Researcher: A tyrosine stands out on a binding-site strand of YukD, a Lachnospiraceae protein of the WXG100 secretion system.

The target: MDNKLIIRFRNVKLNQEYDIEVPADLTANELIYGLKNSFKLDINMDDPKECFLRAENPIALIRGEADLTSLGLRDGSVIFYEK

The starting 94-residue minibinder: NNKRTFVIRFSVELPPGFEVRGIRITVDEEEDEEEQRKNIREQLDDMLEDIGFSDKEKKEIIDEFEKAFEKYKGDFRKIMDEVEEKAKEVIKRQ

In silico complex, binder last:
């Protein structure tokens, strides 16, 4: 899997939504870190109980070292920041 | 809920390695025209800043939105098409 995914990133409190292209082989932690830094999100990466994001299409929890494809993410998946 | 979502498509690299392929603008069809214009402008201003457009670049795109909004009143597909075309022009000059 050297392909890209086009996913939707939604900041729920700000009602903002972006279509972003990411490598399909990123790990969940790498995706969270990238989103945190790119969008300046308030996520404590050092706390495993905070270092996650919710997804839909499929319904999933984005955390850990599995890659995005292994988590079932596909084009059109939505990643939520709800804090 | 009479909200419609429009995608403004373009490509902008966003460190550390993401590419933004578009932003989604929500329009509430039950709001009056002035509230619609104000909400769309605010969404554009916030999201374009978040993905790294300069103040000058944002102004160009937002000015195009204002012109299109006045010209095409209520035809949001046409309005957003004009904004998308301007955004692509602005990116191309980089």
């Amino acid at each position: 899997m050297d392909n890209k995914l086009i996913i939707r990133f939604r900041n729920v409190k700000l009602n903002q939504e972006y279509d972003i292209e990411v490598p399909a082989d990123l790990t969940a932690n790498e995706l969270i870190y990238g989103l945190k830094n790119s969008f300046k999100l308030d996520i404590n990466m050092d706390d495993p109980k905070e270092c996650f994001l919710r997804a839909e299409n499929p319904i999933a929890l984005i955390r850990g070292e599995a890659d995005l494809t292994s988590l079932g993410l596909r084009d059109g998946s939505v990643i939520f920041y709800e804090k | 809920n009479n909200k419609r979502t429009f995608v403004i498509r373009f490509s902008v690299e966003l460190p550390p390695g993401f590419e933004v392929r578009g932003i989604r603008i929500t329009v509430d069809e039950e709001e009056d025209e002035e509230e619609q214009r104000k909400n769309i402008r605010e969404q554009l201003d916030d999201m374009l800043e978040d993905i790294g457009f300069s103040d000058k670049e944002k102004k160009e795109i937002i000015d195009e939105f204002e012109k299109a909004f006045e010209k095409y009143k209520g035809d949001f597909r046409k309005i957003m098409d004009e904004v998308e075309e301007k955004a692509k022009e602005v990116i191309k000059r980089q």

How do they meet?

Modeller: The structures and binding outcomes here are all computer predictions, not measurements. The binder's third strand pairs with target residues E17 to E21, its first helix covers that tyrosine, Y18, and binder F18 rests against a target helix. Mutations below are always in the binder, and the residues they contact are the target's.

Researcher: What about K58->R, at a helix position with no lasting target contact?

Modeller: It is predicted to be neutral, so the starting design remains the incumbent. Arginine makes no steady contact either.

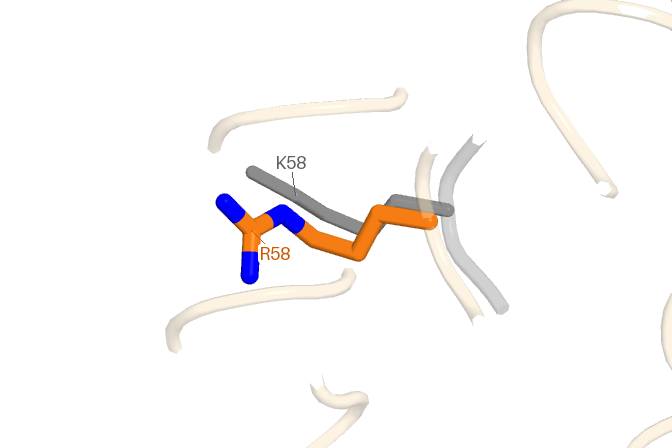
K58->R, with no target residue near enough to draw; close-ups show old side chains gray, new ones orange and target residues blue. Here and below, any dashes link polar atoms that lie close in one sampled model; the text follows the consensus of the predictions, so the two can differ.

Researcher: And E19->T/D50->N/I91->V? Binder E19 pairs backbones with target E21, acid beside acid; D50 hydrogen-bonds to Y18; I91 has no steady contact.

Modeller: The modelled interface improves, and this mutant becomes the incumbent. T19 keeps the pairing without the like charge, N50 bonds to both Q16 and Y18, and binder I51 gains F39. Less repulsion may help, but no mutation is isolated.

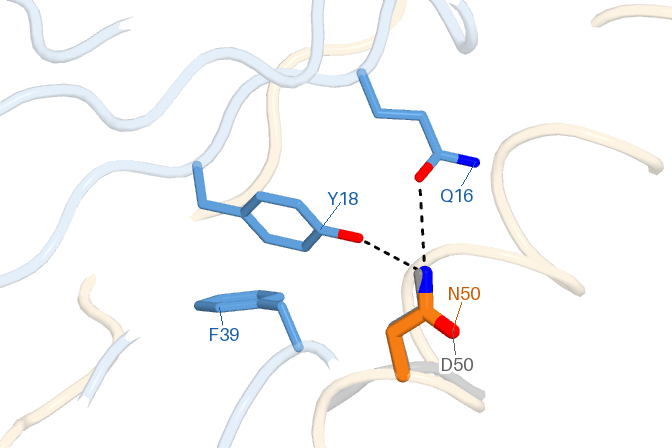
D50->N with target Q16, Y18 and F39.

Researcher: V20->I/R21->Q/R24->Y? V20 grazes target D19 and I20. R21 forms a salt bridge with E21; R24 forms one with D19, near the positive R8.

Modeller: The calculation is indifferent, and the incumbent stays. Isoleucine packs against target I20, both backbone pairings survive, and Y24 lies across R8 and E17 to D19. Both salt bridges go, so neither looks indispensable.

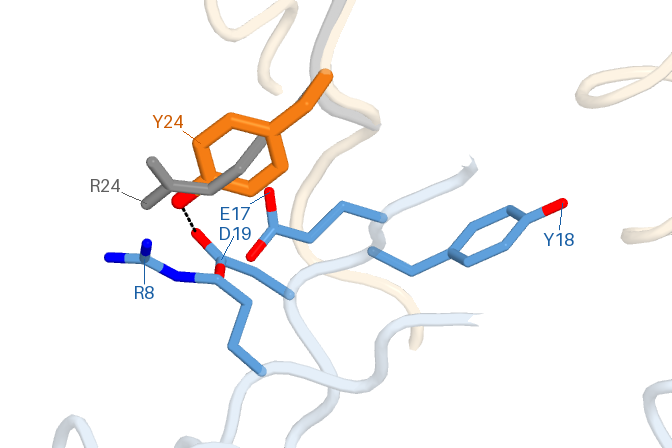
R24->Y with target R8, E17, Y18 and D19.

Researcher: R21->P? Besides its salt bridge, this arginine pairs backbones with target D19.

Modeller: It is strongly disfavored by the calculation. Proline touches D19 and I20 but loses the pairing. Lacking an amide hydrogen, it probably disrupts the joined sheet.

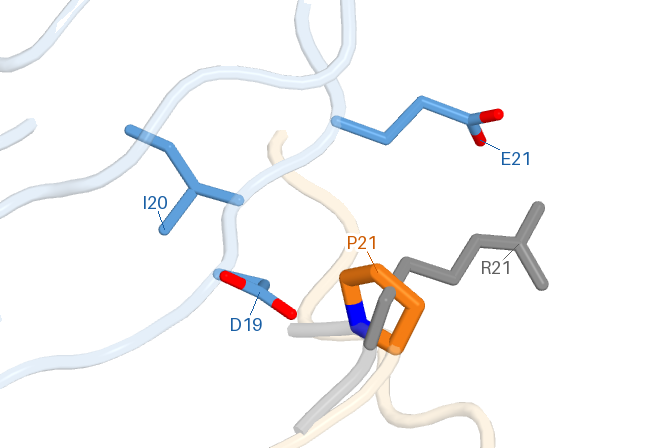
R21->P with target D19, I20 and E21.

Researcher: L14->G/P15->G/M47->E? L14 brushes target S38, P15's backbone bonds to it, and M47 packs against Q16 and Y18.

Modeller: This mutant underperforms badly in silico. No reliable binding pose emerges, so contacts cannot explain it. Glycines might loosen the strand, or glutamate might suit the tyrosine's surface poorly.

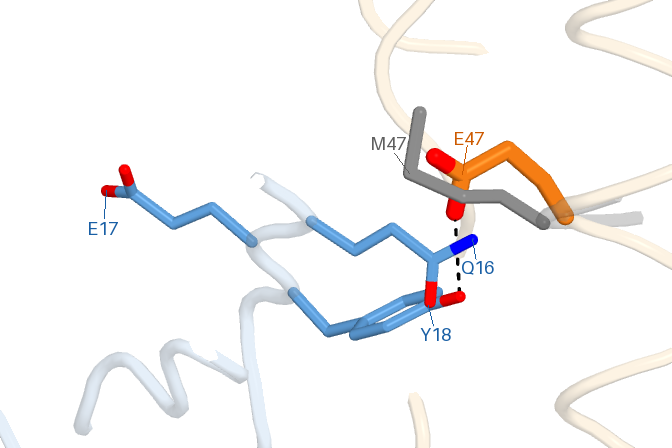
M47->E with target Q16, E17 and Y18.

Researcher: P16->R/F18->V/R24->K? P16 touches target G34, F18 nestles among I20, V22, L26, L31, G34 and L35, and R24 bridges to D19.

Modeller: The set is predicted to be harmless, without displacing the incumbent. Valine keeps only I20 and V22, but R16 bonds to Y33 and K24 bridges to E17. Those gains may offset the lost packing.

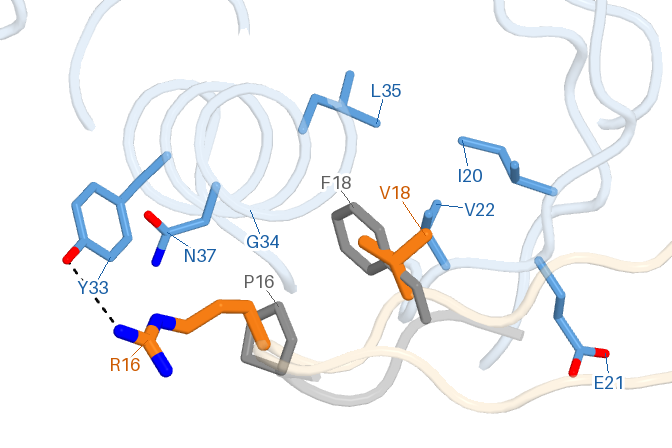
F18->V/P16->R with target I20, V22, Y33, G34 and L35.

Researcher: R21->K, at the residue bridging to target E21?

Modeller: The prediction hardly moves. Lysine loses the bridge but retains the backbone bond and packing on D19 and E21, which seem to matter more.

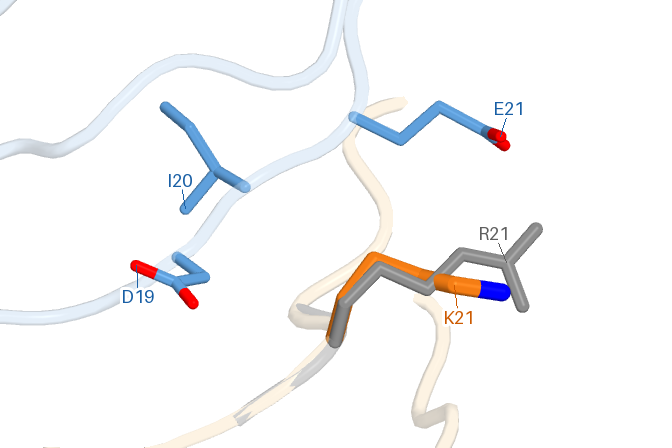
R21->K with target D19, I20 and E21.

Researcher: L14->H/R21->A/R24->Q? The leucine grazes target S38, and both arginines lie across the paired strand.

Modeller: The modelled interface deteriorates sharply. H14 bonds to S38 and the strands stay paired, but A21 leaves E21, and Q24 leaves R8 and D19. Thinner side-chain coverage is a possible cause.

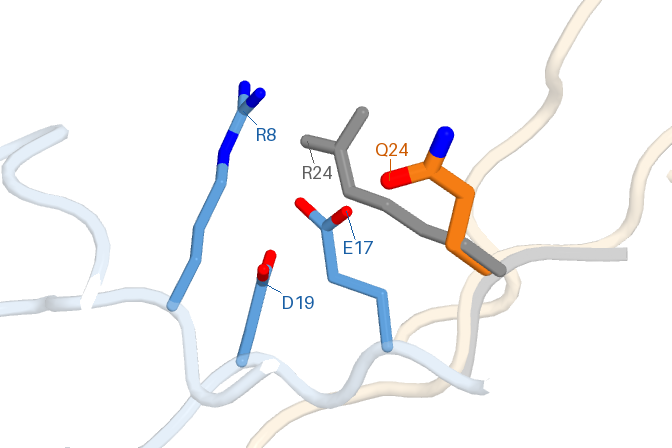
R24->Q with target R8, E17 and D19.

Researcher: F18->H, where the ring sits against target V22, L31, L35 and their neighbors?

Modeller: That is predicted to be deleterious. Histidine keeps only G34 and adds a hydrogen bond to S38, apparently poor compensation for leaving a hydrophobic patch uncovered.

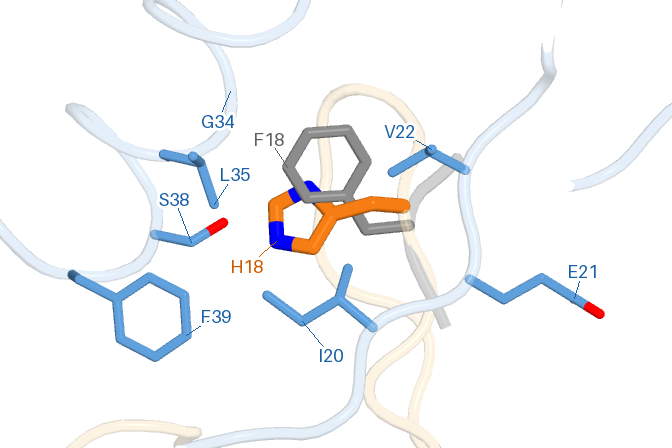
F18->H with target I20, V22, G34, L35 and S38.

Researcher: F18->Q/R21->L/R24->Q, replacing that ring and the arginines bridging to target E21 and D19?

Modeller: It is predicted to be very harmful. Q18 retains just V22 and G34, L21 reaches I6, and Q24 touches only E17. A polar group on the greasy patch is one suspect among three.

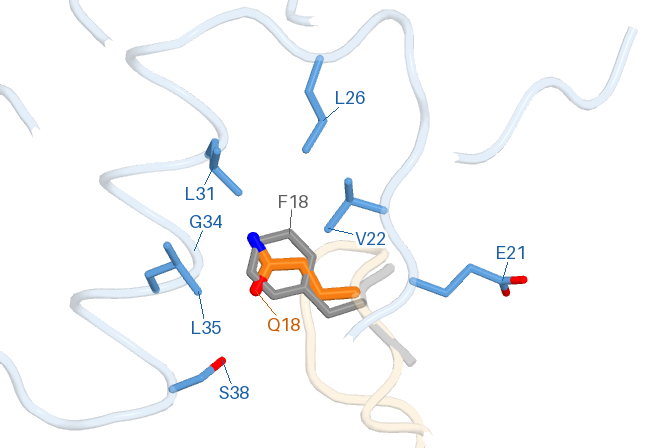
F18->Q with target V22, L26, L31, G34 and L35.

Researcher: R21->L/R24->M/I51->M? The arginines cover target D19, E21, R8 and E17, while I51 touches Y18 and F39.

Modeller: The calculation heavily disfavors it. The strands still pair and pack, but both salt bridges vanish and M51 loses F39. Purely hydrophobic side chains may suit this charged strand poorly.

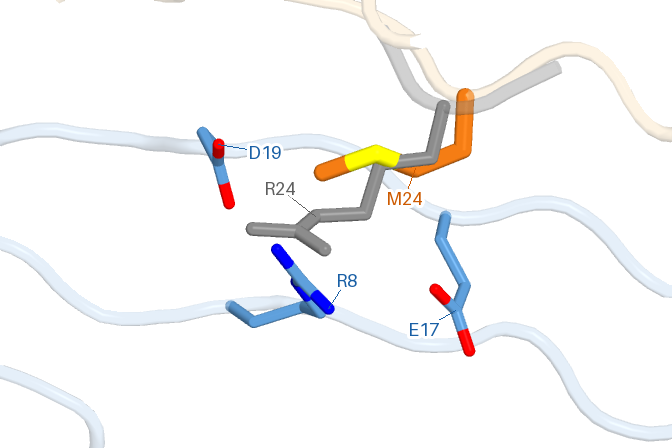
R24->M with target R8, E17 and D19.

Researcher: F18->Y/T19->S/N50->M? F18 fills the hydrophobic patch, T19 pairs with target E21, and N50 bonds to Q16 and Y18.

Modeller: It performs on a par with the incumbent in silico and is not kept. The new tyrosine preserves most of the packing and bonds to the backbone of target E30 and L31. S19 still pairs, and M50 trades hydrogen bonds for packing on Y18, F39 and K40.

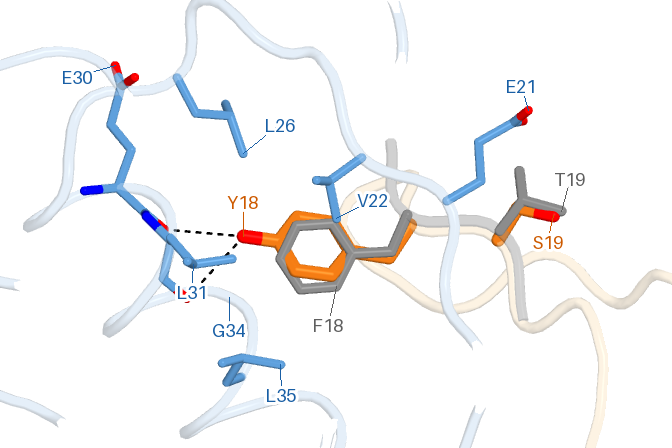
F18->Y/T19->S with target E21, V22, L26, E30, L31, G34 and L35.

Researcher: E13->K/T19->I/R21->P? E13 has no steady partner; T19 and R21 pair with target E21 and D19.

Modeller: This is predicted to be highly deleterious. K13 finds no partner and I19 still pairs, but proline again removes the D19 backbone bond. That probably suffices, given its effect alone.

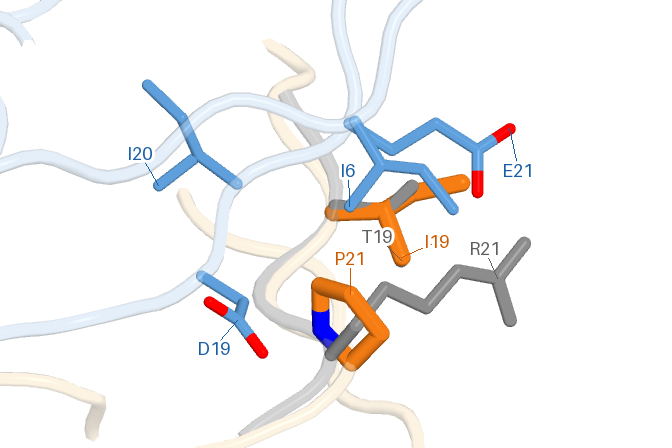
R21->P/T19->I with target I6, D19, I20 and E21.

Researcher: N50->A, at the asparagine bonded to target Q16 and Y18?

Modeller: It is predicted to be neutral. Alanine merely brushes Y18 and S38, so those bonds appear dispensable. Any benefit of the earlier D50->N is therefore unlikely to come from them.

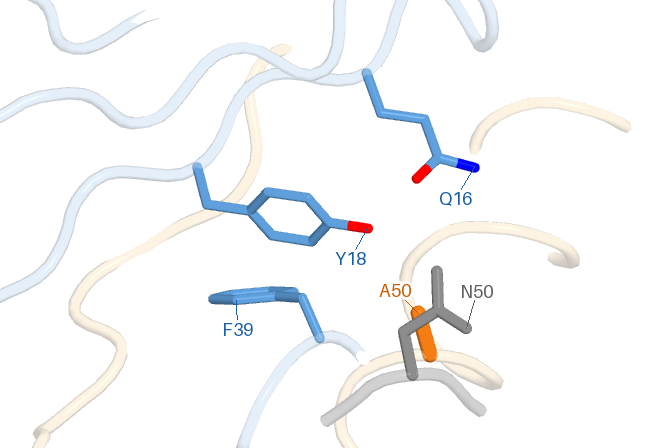
N50->A with target Q16, Y18 and F39.

Researcher: P16->H, in the loop touching target G34?

Modeller: This mutant outperforms in silico and becomes the incumbent. Histidine keeps G34 and adds Y33, while binder D46 gains a bond to Q16 and P15 loses its bond to S38. A ring against Y33 plausibly extends the interface, though arginine reached it too, with no net gain in its triple mutant.

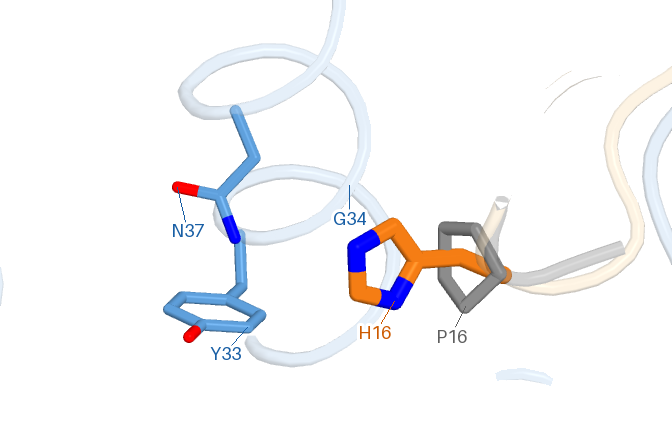
P16->H with target Y33, G34 and N37.

Researcher: L14->F/F18->Y/R24->Q? L14 skims target S38 and F39, F18 occupies the patch, and R24 spans R8, E17 and D19.

Modeller: The modelled interface deteriorates greatly. F14 packs on S38, the new tyrosine bonds to S38 and loses L26 and L31, and Q24 keeps only E17. Tyrosine was tolerated earlier, so its companions may be responsible; every mutant carrying Q24 has fared much worse.

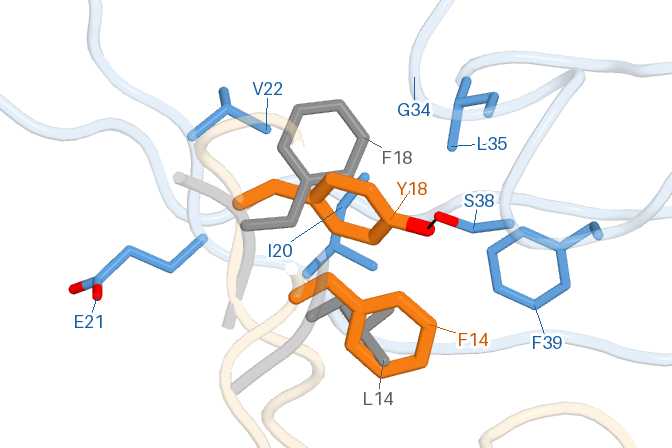
F18->Y/L14->F with target I20, V22, G34, L35, S38 and F39.

Researcher: S11->A/E13->N/T19->K? Only T19 has a steady contact, its backbone pairing with target E21.

Modeller: The outcome is computed to be about even, so the incumbent stands. K19 keeps the pairing without forming a salt bridge, and the other two stay out of contact. Position 19 seems to contribute mainly its backbone.

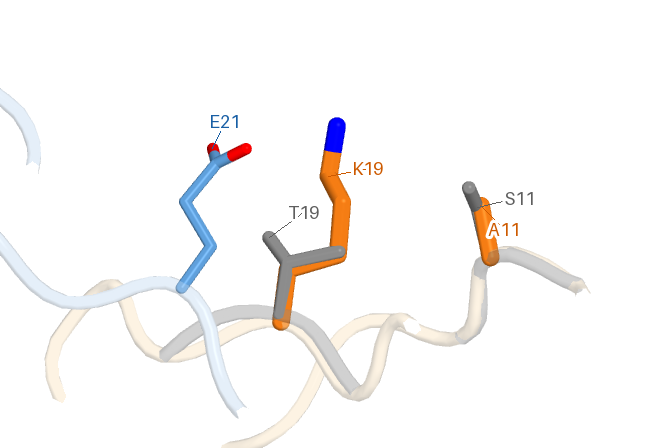
T19->K/S11->A with target E21.

Researcher: L14->A/F18->I/I23->L? L14 skims target S38 and F39, F18 covers the patch, and I23 rests on Y18.

Modeller: It is disfavored by the calculation. A14 grazes S38 and L23 keeps Y18, but isoleucine at 18 loses I20, L26 and L31. Reduced packing may contribute, although the smaller valine was tolerated in different company.

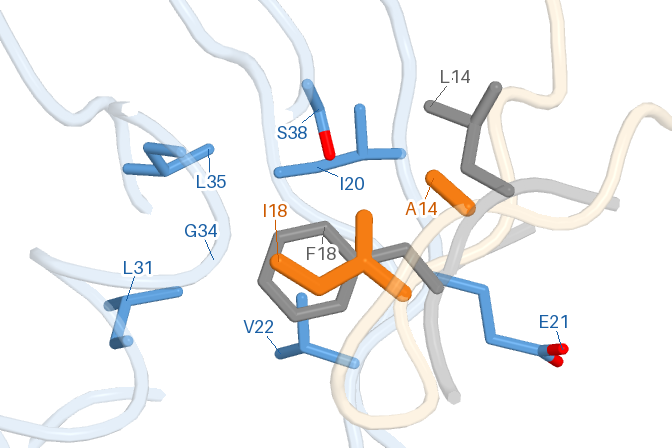
F18->I/L14->A with target I20, V22, L31, G34, L35 and S38.

Researcher: L14->F/R21->Q/T26->M? L14 lightly touches target S38 and F39, R21 bridges to E21, and T26 brushes N15.

Modeller: It is predicted to be harmful. F14 packs on S38, Q21 loses the bridge, M26 still brushes N15, and binder H16 slips off G34. Glutamine was tolerated before, which casts some suspicion on F14, but the contacts don't settle it.

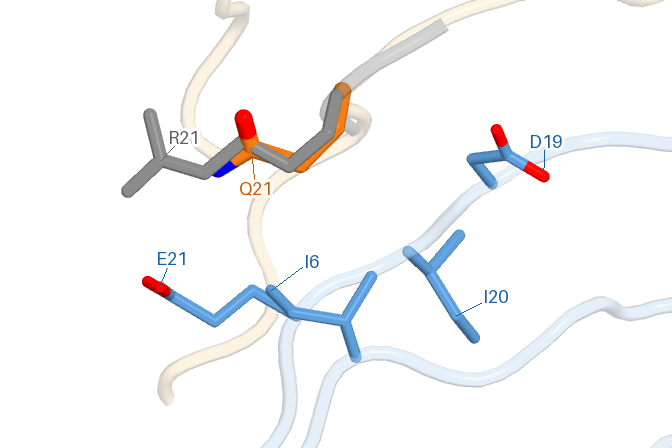
R21->Q with target I6, D19, I20 and E21.

Researcher: Which design comes out best overall?

Modeller: The one carrying P16->H/E19->T/D50->N/I91->V. It far outperforms the start in silico, with a confidently predicted interface.

Its sequence: NNKRTFVIRFSVELPHGFTVRGIRITVDEEEDEEEQRKNIREQLDDMLENIGFSDKEKKEIIDEFEKAFEKYKGDFRKIMDEVEEKAKEVVKRQ

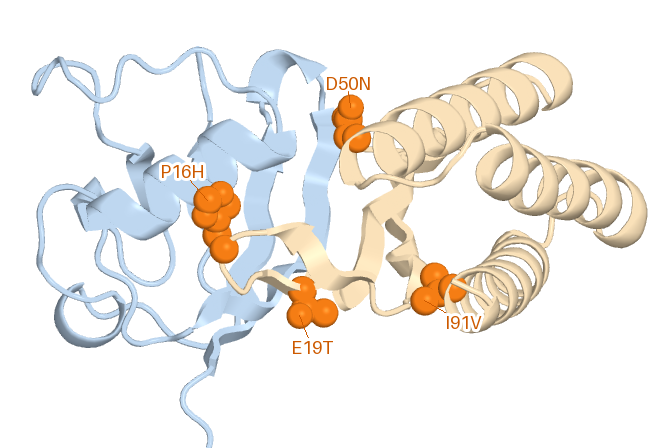
The final complex, with the target pale blue, the binder pale orange and side chains that differ from the start as orange spheres.

Researcher: So what does this target want from a binder?

Modeller: The predictions favor an unbroken strand pairing with target E17, D19 and E21 through binder positions 19 to 24, so avoid proline at 21. Long polar side chains suit 21, and arginine, lysine or tyrosine are accepted at 24. Alanine or leucine at 21 and glutamine or methionine at 24 appear only in poorly ranked combinations. Position 19 accepts threonine, serine or lysine, and may be better without an acid.

They also favor a hydrophobic ring at binder 18 against target V22, L31 and L35, rather than histidine or glutamine, and histidine at 16 against Y33 and G34. Binder I23, M47 and I51 supply nonpolar cover for target Y18, while position 50 is permissive. Binder L14 is safest kept: every mutant replacing it ranks lower, although none changes it alone.